Side-chain changes in a minibinder against 2-C-methyl-D-erythritol 2,4-cyclodiphosphate synthase

The target was 2-C-methyl-D-erythritol 2,4-cyclodiphosphate synthase from a Chlamydiota bacterium.

Target sequence: MPMEDKQNEYVYITGFGEDSHQFKNDTSGCIIAGHPFLDTPSFDADSDGDVAYHALCQAITSVTHVPILGKVAIELCKEKGVKDSRVFVAEALKTLKNMKIVHCVVSLTAQKPRLQPQEVRMRQNIAKTLQIDIEQVGMVFTTGNSMCFASQGKGVTCRAVVTFLKKL

Starting minibinder sequence: MKYSPEKNQRLYDAIKDYSEEQGDLEEQVRDFFKSLLKEYKSNPEAAKKQIEFFGKHVDAKMAQKLLKILQ

The predicted pose of the binder on its target:
């Protein structure tokens, strides 16, 4: 007789997401990873344009297969006037089943604003929004050496890698 | 909106009072106020939008004081 071996099995799975927003031609300010940058152009976006939270939503979608930034985000923006990208992340978190976020890395490419002085604040914001500890949030900053539009000051690009612990 | 030297002085004075009240301002906030005063001289409508963003995300009470000056 075959013996059925039942264990509590866990796997680590990886989600990946990215987003980019162009700057408008103004100086009214923008939000990146929940932090206000005051002397920076605003983003050309329907929401606050927070590329870090948008990339994190996409990273969650890449493992849940439940789109947030499409129809759900559009309805929140147009029907309820929601501009705060933390709301989109909260919707994405509701779609997690038998898994939890155990770590993430957020990589930002920008010529402006200066991101590195705000690293701790941005990590705190991400940790609070994802409901994890700040030690579970890593950040990478690069200018890209003028090799892309974001590194030329035209906007900001974000890539996010999220590690989940999933129960099988 | 047009530049007003009288309103510019009132903006400067309000910013000075705020800086003294708060003690140690963050570098970004100090840089913001310098940029705001410069922007008001060249583009008062853009300065108003900068104050509105500051009020929404940093200090609503201070932004209200500055916006009242610009009325």
């Amino acid at each position: 007789m075959p013996m059925e071996d039942k264990q509590n099995e866990y796997v680590y799975i990886t989600g990946f997401g990215e987003d980019s927003h162009q700057f408008k031609n103004d100086t009214s300010g923008c939000i990146i990873a929940g932090h206000p940058f005051l002397d920076t152009p605003s983003f050309d976006a329907d929401s606050d344009g927070d590329v870090a939270y948008h990339a994190l939503c996409q990273a969650i979608t890449s493992v849940t297969h439940v789109p947030i930034l499409g129809k759900v985000a559009i309805e929140l923006c147009k029907e309820k006037g929601v501009k705060d990208s933390r709301v989109f992340v909260a919707e994405a978190l509701k779609t997690l089943k038998n898994m939890k976020i155990v770590h993430c890395v957020v990589s930002l490419t920008a010529q402006k604003p200066r991101l590195q002085p705000q690293e701790v604040r941005m990590r705190q914001n991400i940790a609070k929004t994802l409901q994890i500890d700040i030690e579970q949030v890593g950040m990478v900053f690069t200018t890209g050496n003028s090799m892309c539009f974001a590194s030329q000051g035209k906007g900001v690009t974000c890539r996010a890698v999220v590690t989940f612990l999933k129960k099988l | 909106m047009k530049y007003s030297p009288e309103k510019n002085q009132r903006l400067y004075d309000a910013i000075k009072d705020y800086s003294e009240e708060q003690g140690d301002l963050e570098e970004q906030v100090r840089d913001f106020f310098k940029s705001l005063l410069k922007e008001y001289k060249s583009n008062p409508e853009a300065a108003k939008k900068q104050i509105e963003f500051f009020g929404k995300h940093v200090d609503a009470k201070m932004a209200q004081k500055l916006l009242k000056i610009l009325q």

All structures and changes in binding described here came from a computational model, and none was measured.

The first step, F53Y, greatly impaired predicted binding relative to the starting design, which remained the template for the next change. Phe53, in the binder's third helix, had rested against the target's Ser28, Gly29, Cys30, Ile31, Pro36 and Leu38. With tyrosine there, the binder could not be placed reliably on the target. Tyrosine differs only by a hydroxyl group, so the site probably lacked either the room or a hydrogen-bonding partner for it.

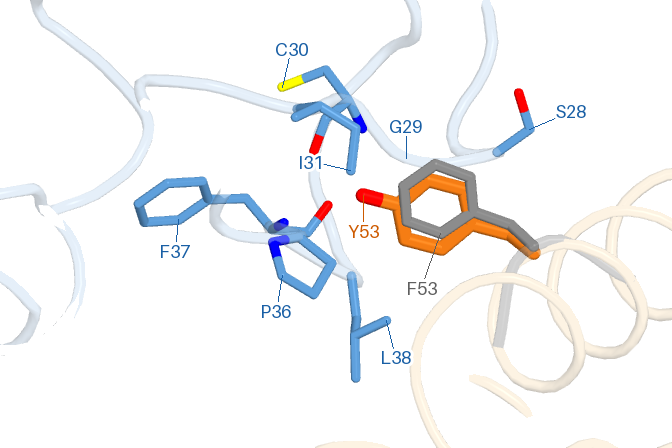
F53Y laid onto the earlier pose, with the old side chain in gray, the new one in orange, and target residues Ser28 to Ile31 and Pro36 to Leu38 in blue. The close-ups each come from a single predicted structure, whose polar contacts are dashed; only those that persist from model to model count as bonds in the text.

In terms of predicted binding, F32M was a large setback from the template. Phe32, in the binder's second helix, had lain against target Leu38, and the methionine variant had no dependable bound arrangement. Methionine is also hydrophobic, but a flexible chain may have been a poor substitute for a flat, rigid ring, whether in covering the leucine or in supporting the binder's fold.

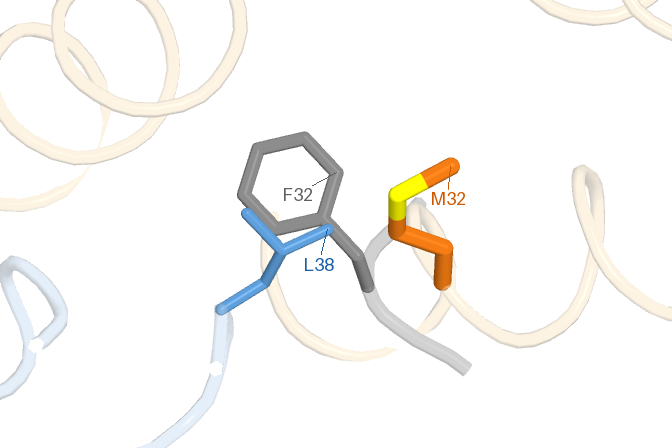
F32M superimposed on the earlier pose, beside target Leu38.

Against the target, the F32V+K49R+Q50N variant was predicted to perform worse than the template. In the binder, Phe32 had met target Leu38, Lys49 of the third helix had grazed target Ser28, and Gln50 had hydrogen-bonded to both the backbone and the side chain of target Thr27. The variant's placement was uncertain. Valine and asparagine may have been too short to keep the old contacts, but the loss could not be assigned to one change.

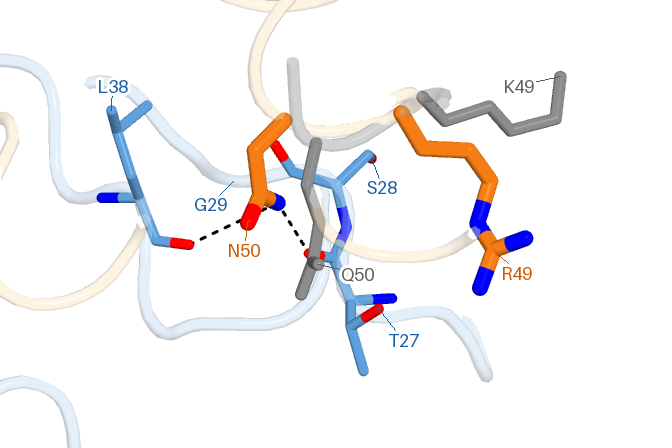
Q50N and K49R, with target Thr27, Ser28, Gly29 and Leu38.

The effect of E26D was to raise predicted affinity, and this variant became the template. Glu26, in the loop before the binder's second helix, had formed a salt bridge with target Arg121, and Asp26 kept it. The contacts therefore did not explain the gain. One possibility is that the shorter aspartate gave up less freedom of movement in forming the same ion pair.

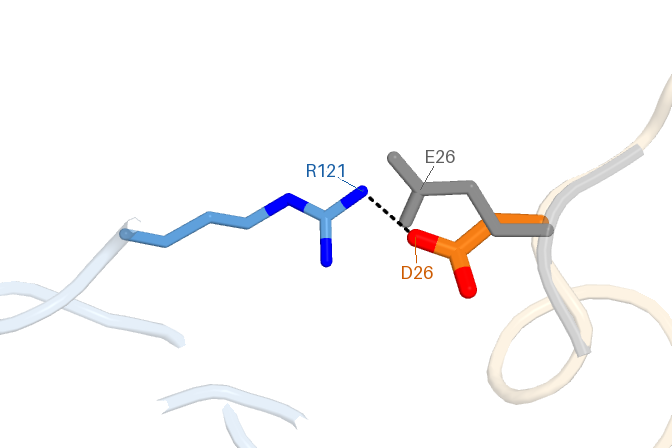
E26D beside target Arg121.

Relative to the new template, D26Y+F53D+V58T made the modelled interaction far weaker and left no trustworthy picture of the complex. Tyrosine removed the charge that had paired with target Arg121. Aspartate put a charge where the binder's Phe53 had covered a largely nonpolar patch, and threonine added a hydroxyl where Val58, in the third helix, had touched target Leu38. Any of these could have contributed, and none was kept.

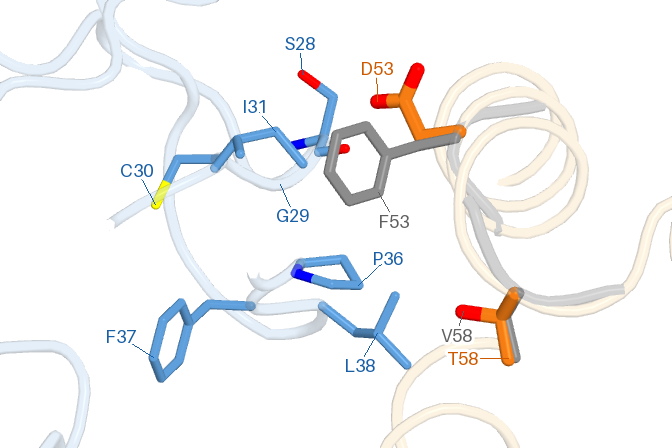
F53D and V58T laid onto the earlier pose, with target Ser28 to Ile31 and Pro36 to Leu38.

The next step, E39R, greatly improved predicted binding and was carried forward alongside E26D. Glu39, in the binder's second helix, had only brushed target Thr27. Arginine settled against that threonine and formed a salt bridge with the target's Asp39, while the binder's Gln50 gained a hydrogen bond to the same aspartate. The likely explanation was that a long, positive side chain complemented this acidic spot on the target, where the original had presented a like charge.

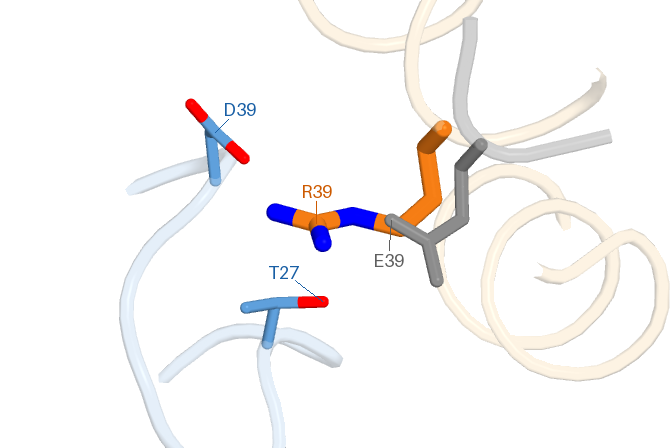
E39R with target Thr27 and Asp39.

In terms of computed binding, D26E+F32L+Q50E fell far below the template, and its position on the target was unresolved. The step reversed the earlier shortening opposite target Arg121 and removed the ring that had met target Leu38. It also replaced the binder's Gln50, which had bonded to target Thr27 and Asp39, with a carboxylate that cannot donate hydrogen bonds and might repel the aspartate. The shares of these changes in the loss could not be separated.

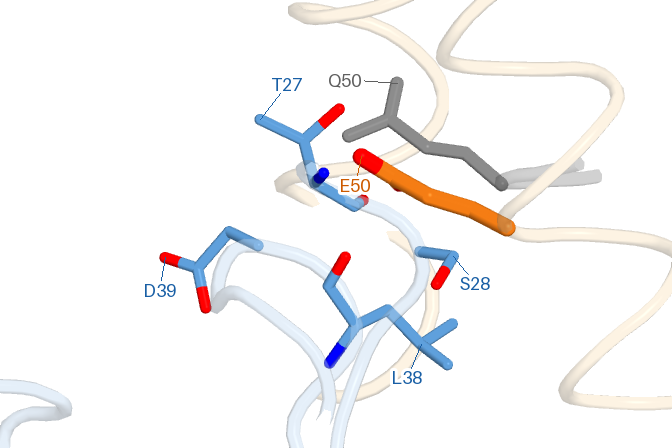
Q50E with target Thr27, Ser28, Leu38 and Asp39.

Against the target, the F54V variant performed far worse than the template in the prediction. Valine at this third-helix position still touched target Leu38, as phenylalanine had. Elsewhere in the binder, however, Gln50 lost a hydrogen bond to target Thr27, and Val58 lost contact with target Leu38. The large ring thus seemed to help hold its neighbours in register, a role that a small, branched residue could not fill.

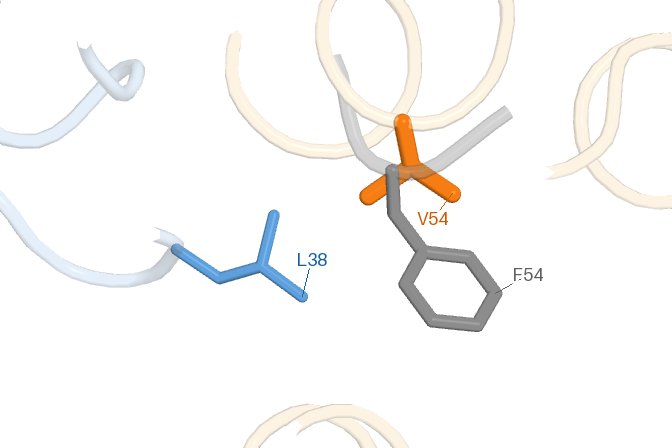
F54V beside target Leu38.

Taken together, K2E+M62L+A63G raised predicted affinity, and all three changes entered the template. Position 2 lay in a loop at the binder's amino terminus and positions 62 and 63 in its fourth helix, and none made a lasting contact with the target before or after. The binder's Val58 did gain a contact with target Pro36. A small shift in helix packing might have been responsible, but the contacts showed neither the mechanism nor which change mattered.

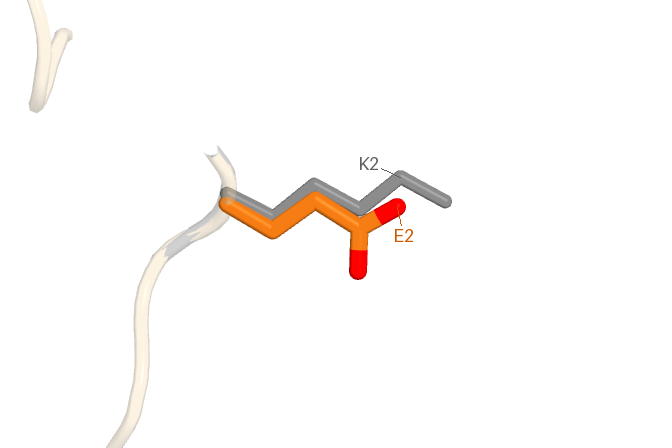
K2E, with no target residue near enough to be drawn.

Relative to this template, H57Y made the predicted interaction neither appreciably stronger nor weaker, and histidine was retained. Both residues, in the binder's third helix, lay against target Ile31 and Pro36. A flat ring against these nonpolar side chains appeared to be enough, with some latitude in its size and polar groups.

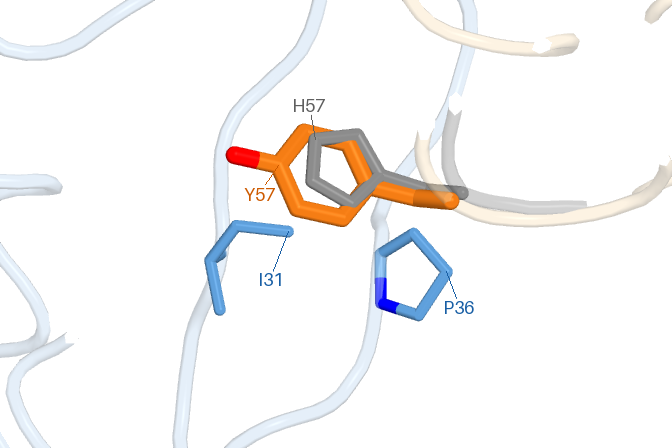
H57Y with target Ile31 and Pro36.

The following step, Q50F, severely impaired modelled binding compared with the template. The binder's Gln50 had rested on target Thr27 and hydrogen-bonded to its backbone, its side chain and target Asp39. No reliable complex emerged with phenylalanine. Its side chain can make none of those bonds, and it probably crowded the polar groups that the amide had satisfied.

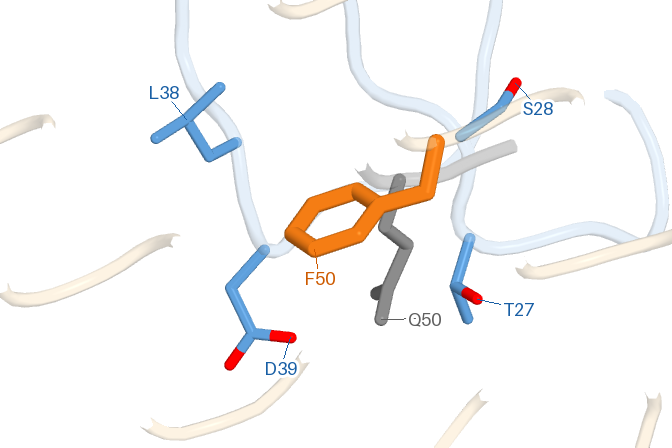
Q50F with target Thr27, Ser28, Leu38 and Asp39.

In terms of expected binding, F54N was a large loss relative to the template. Phenylalanine at this binder position had lain against target Leu38, whereas the asparagine variant could not be positioned with any certainty. Since a small nonpolar residue and a small polar one had now both fared badly, the position appeared to need bulk as well as hydrophobic surface.

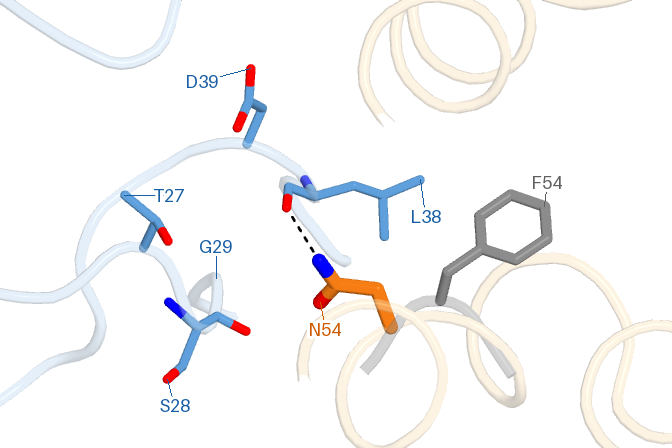
F54N with target Thr27, Ser28, Gly29, Leu38 and Asp39.

Against the target, the R39Y variant was computed to perform far worse than the template. The binder's Arg39 had leaned on target Thr27 and paired with target Asp39, but tyrosine only skimmed the threonine and made no salt bridge. A hydrogen bond that the template's Asp26 made with target Gln118 also disappeared. Arginine had now outperformed both an acidic and a large neutral residue, which suggested that its positive charge contributed something beyond relief from repulsion.

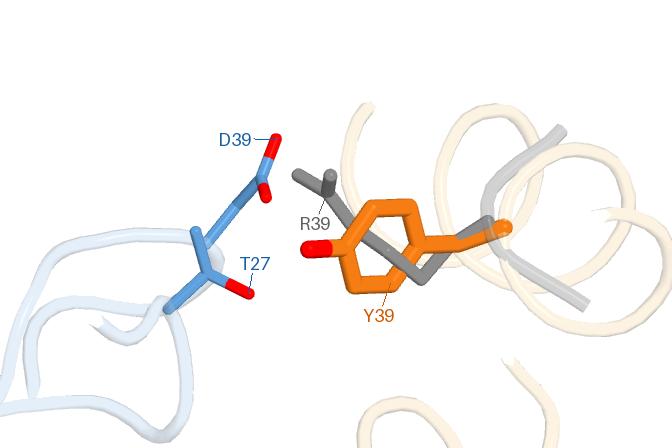
R39Y with target Thr27 and Asp39.

The effect of F53Q was to lower predicted affinity sharply from that of the template, leaving the binding mode undefined. A flexible, polar glutamine replaced the binder ring that had spread from the target's Ser28 and Gly29 across to Ile31, Pro36 and Leu38. It probably covered that surface poorly, and burying its amide would have cost hydrogen bonds to water.

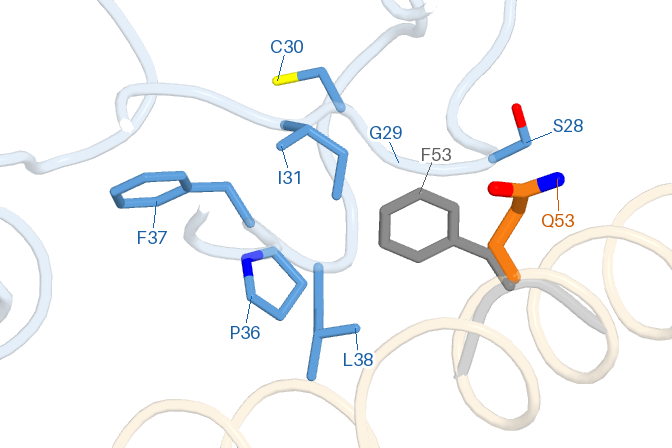
F53Q superimposed on the earlier pose, with target Ser28 to Ile31 and Pro36 to Leu38.

Relative to the template, F53W made the computed interaction much weaker. Tryptophan reached the same target residues as phenylalanine, yet the binder's Gln50 lost a hydrogen bond to target Thr27, and its His57 came away from target Pro36. The larger ring seemed to fit only at its neighbours' expense. Together with the tyrosine and glutamine results, this pointed to a site closely matched to phenylalanine in both size and nonpolar character.

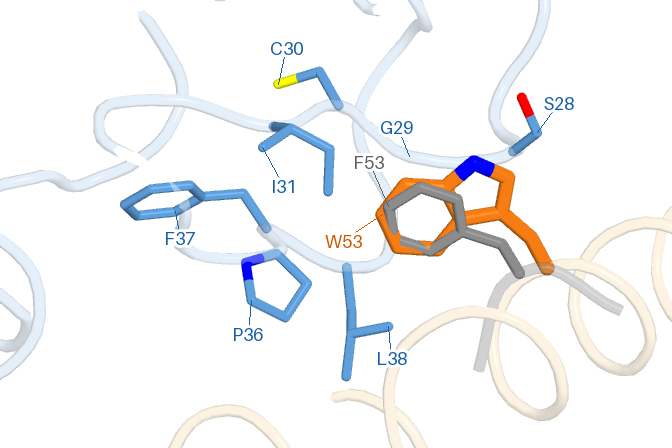
F53W with target Ser28 to Ile31 and Pro36 to Leu38.

Another step, Q28A, greatly impaired predicted binding relative to the template. Gln28, in the binder's second helix, had hydrogen-bonded to the backbone of target Pro36 and Leu38 while lying against target Phe37 and Leu38. Alanine kept only a glancing contact with the leucine, and the bond from the binder's Asp26 to target Gln118 was lost too. Because hydrogen bonds to a backbone demand particular distances and angles, the glutamine probably helped fix the binder's orientation.

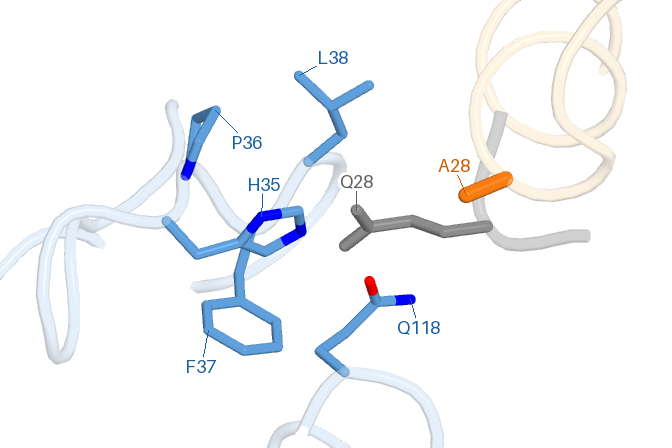
Q28A with target His35, Pro36, Phe37, Leu38 and Gln118.

In terms of modelled binding, V29S+F32H+F53Q was a major setback from the template, with no convincing bound arrangement. In the binder's second helix, Val29 had been at the fringe of target Leu38 and Phe32 directly against it. All three changes made the surface facing that leucine more polar. F53Q had already caused a large loss alone, so the step revealed little about the other two.

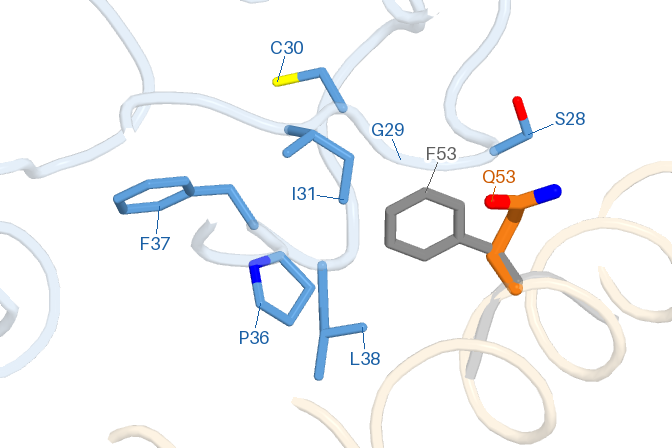
F53Q in the combined variant, laid onto the earlier pose, with target Ser28 to Ile31 and Pro36 to Leu38.

The combined effect of E27Q+Q28L+N43D was to lower expected affinity far below that of the template. Binder positions 27, in the second helix, and 43, in a loop, had no persistent target contact in either form. Leucine at position 28 lost the backbone bonds to target Pro36 and Leu38 and merely brushed target Gln118, which again lost its bond to the binder's Asp26. The resemblance to Q28A made the missing amide a plausible cause, although this step did not isolate it.

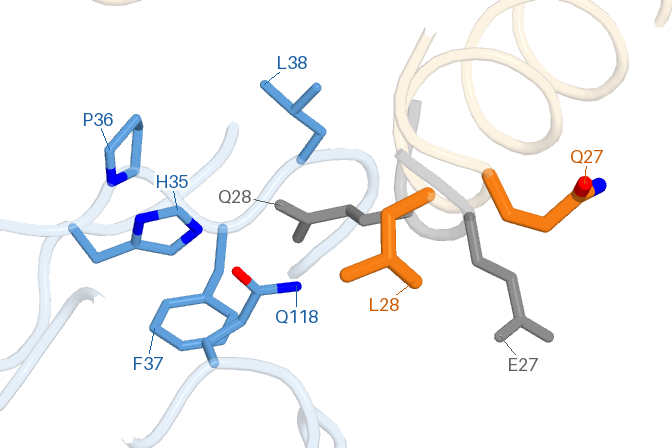
Q28L and E27Q, with target His35, Pro36, Phe37, Leu38 and Gln118.

Relative to the template, S35D made the predicted interaction far weaker. Ser35, in the binder's second helix, had hydrogen-bonded to target Asp39. Aspartate instead brought a second negative charge close to that residue, and the binder's Val58 lost its contact with target Pro36. The exchange of a hydrogen bond for charge repulsion was the likely source of the loss.

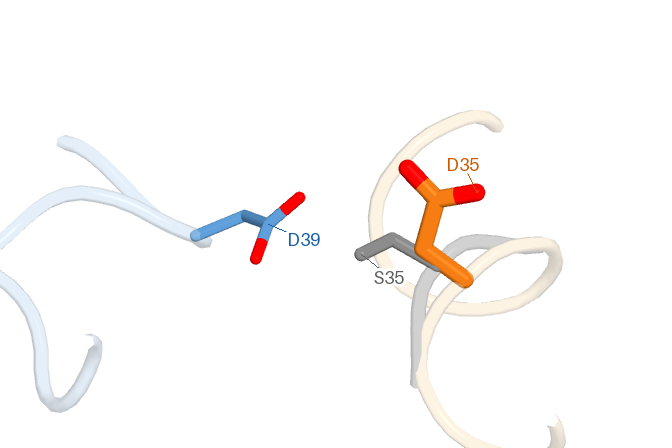
S35D beside target Asp39.

The best design overall was therefore K2E+E26D+E39R+M62L+A63G. It was predicted to bind far better than the starting design, and its interface was modelled with confidence.

Final minibinder sequence: MEYSPEKNQRLYDAIKDYSEEQGDLDEQVRDFFKSLLKRYKSNPEAAKKQIEFFGKHVDAKLGQKLLKILQ

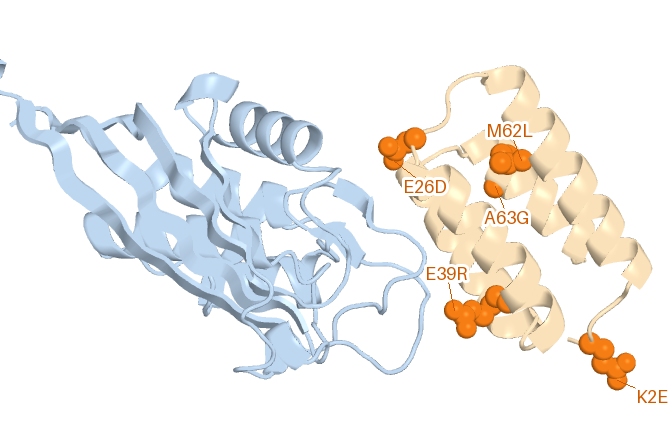
The whole final complex, with the target in pale blue, the binder in pale orange, and the side chains that differ from the start as orange spheres.

For this target, the predictions favored a closely fitted nonpolar surface over its Ile31, Pro36 and Leu38. The binder supplied this through Phe32, Phe53 and Phe54, supported by Val58 and by a ring at position 57, where histidine and tyrosine served about equally. Every replacement of those phenylalanines came with a predicted loss. The substitutions to avoid were smaller, more flexible or more polar side chains and, at position 53, even larger aromatic ones.

Around that surface, the predictions favored polar binder residues matched to particular partners: Gln28 for the backbone of target Pro36 and Leu38, Gln50 for target Thr27 and Asp39, and an acid at position 26, preferably aspartate, for target Arg121 and Gln118. The target's Asp39 was best met by hydrogen-bond donors and a positive charge, as provided by the binder's Ser35, Gln50 and Arg39. The predictions argued for keeping both glutamine amides and against placing a negative charge near that aspartate.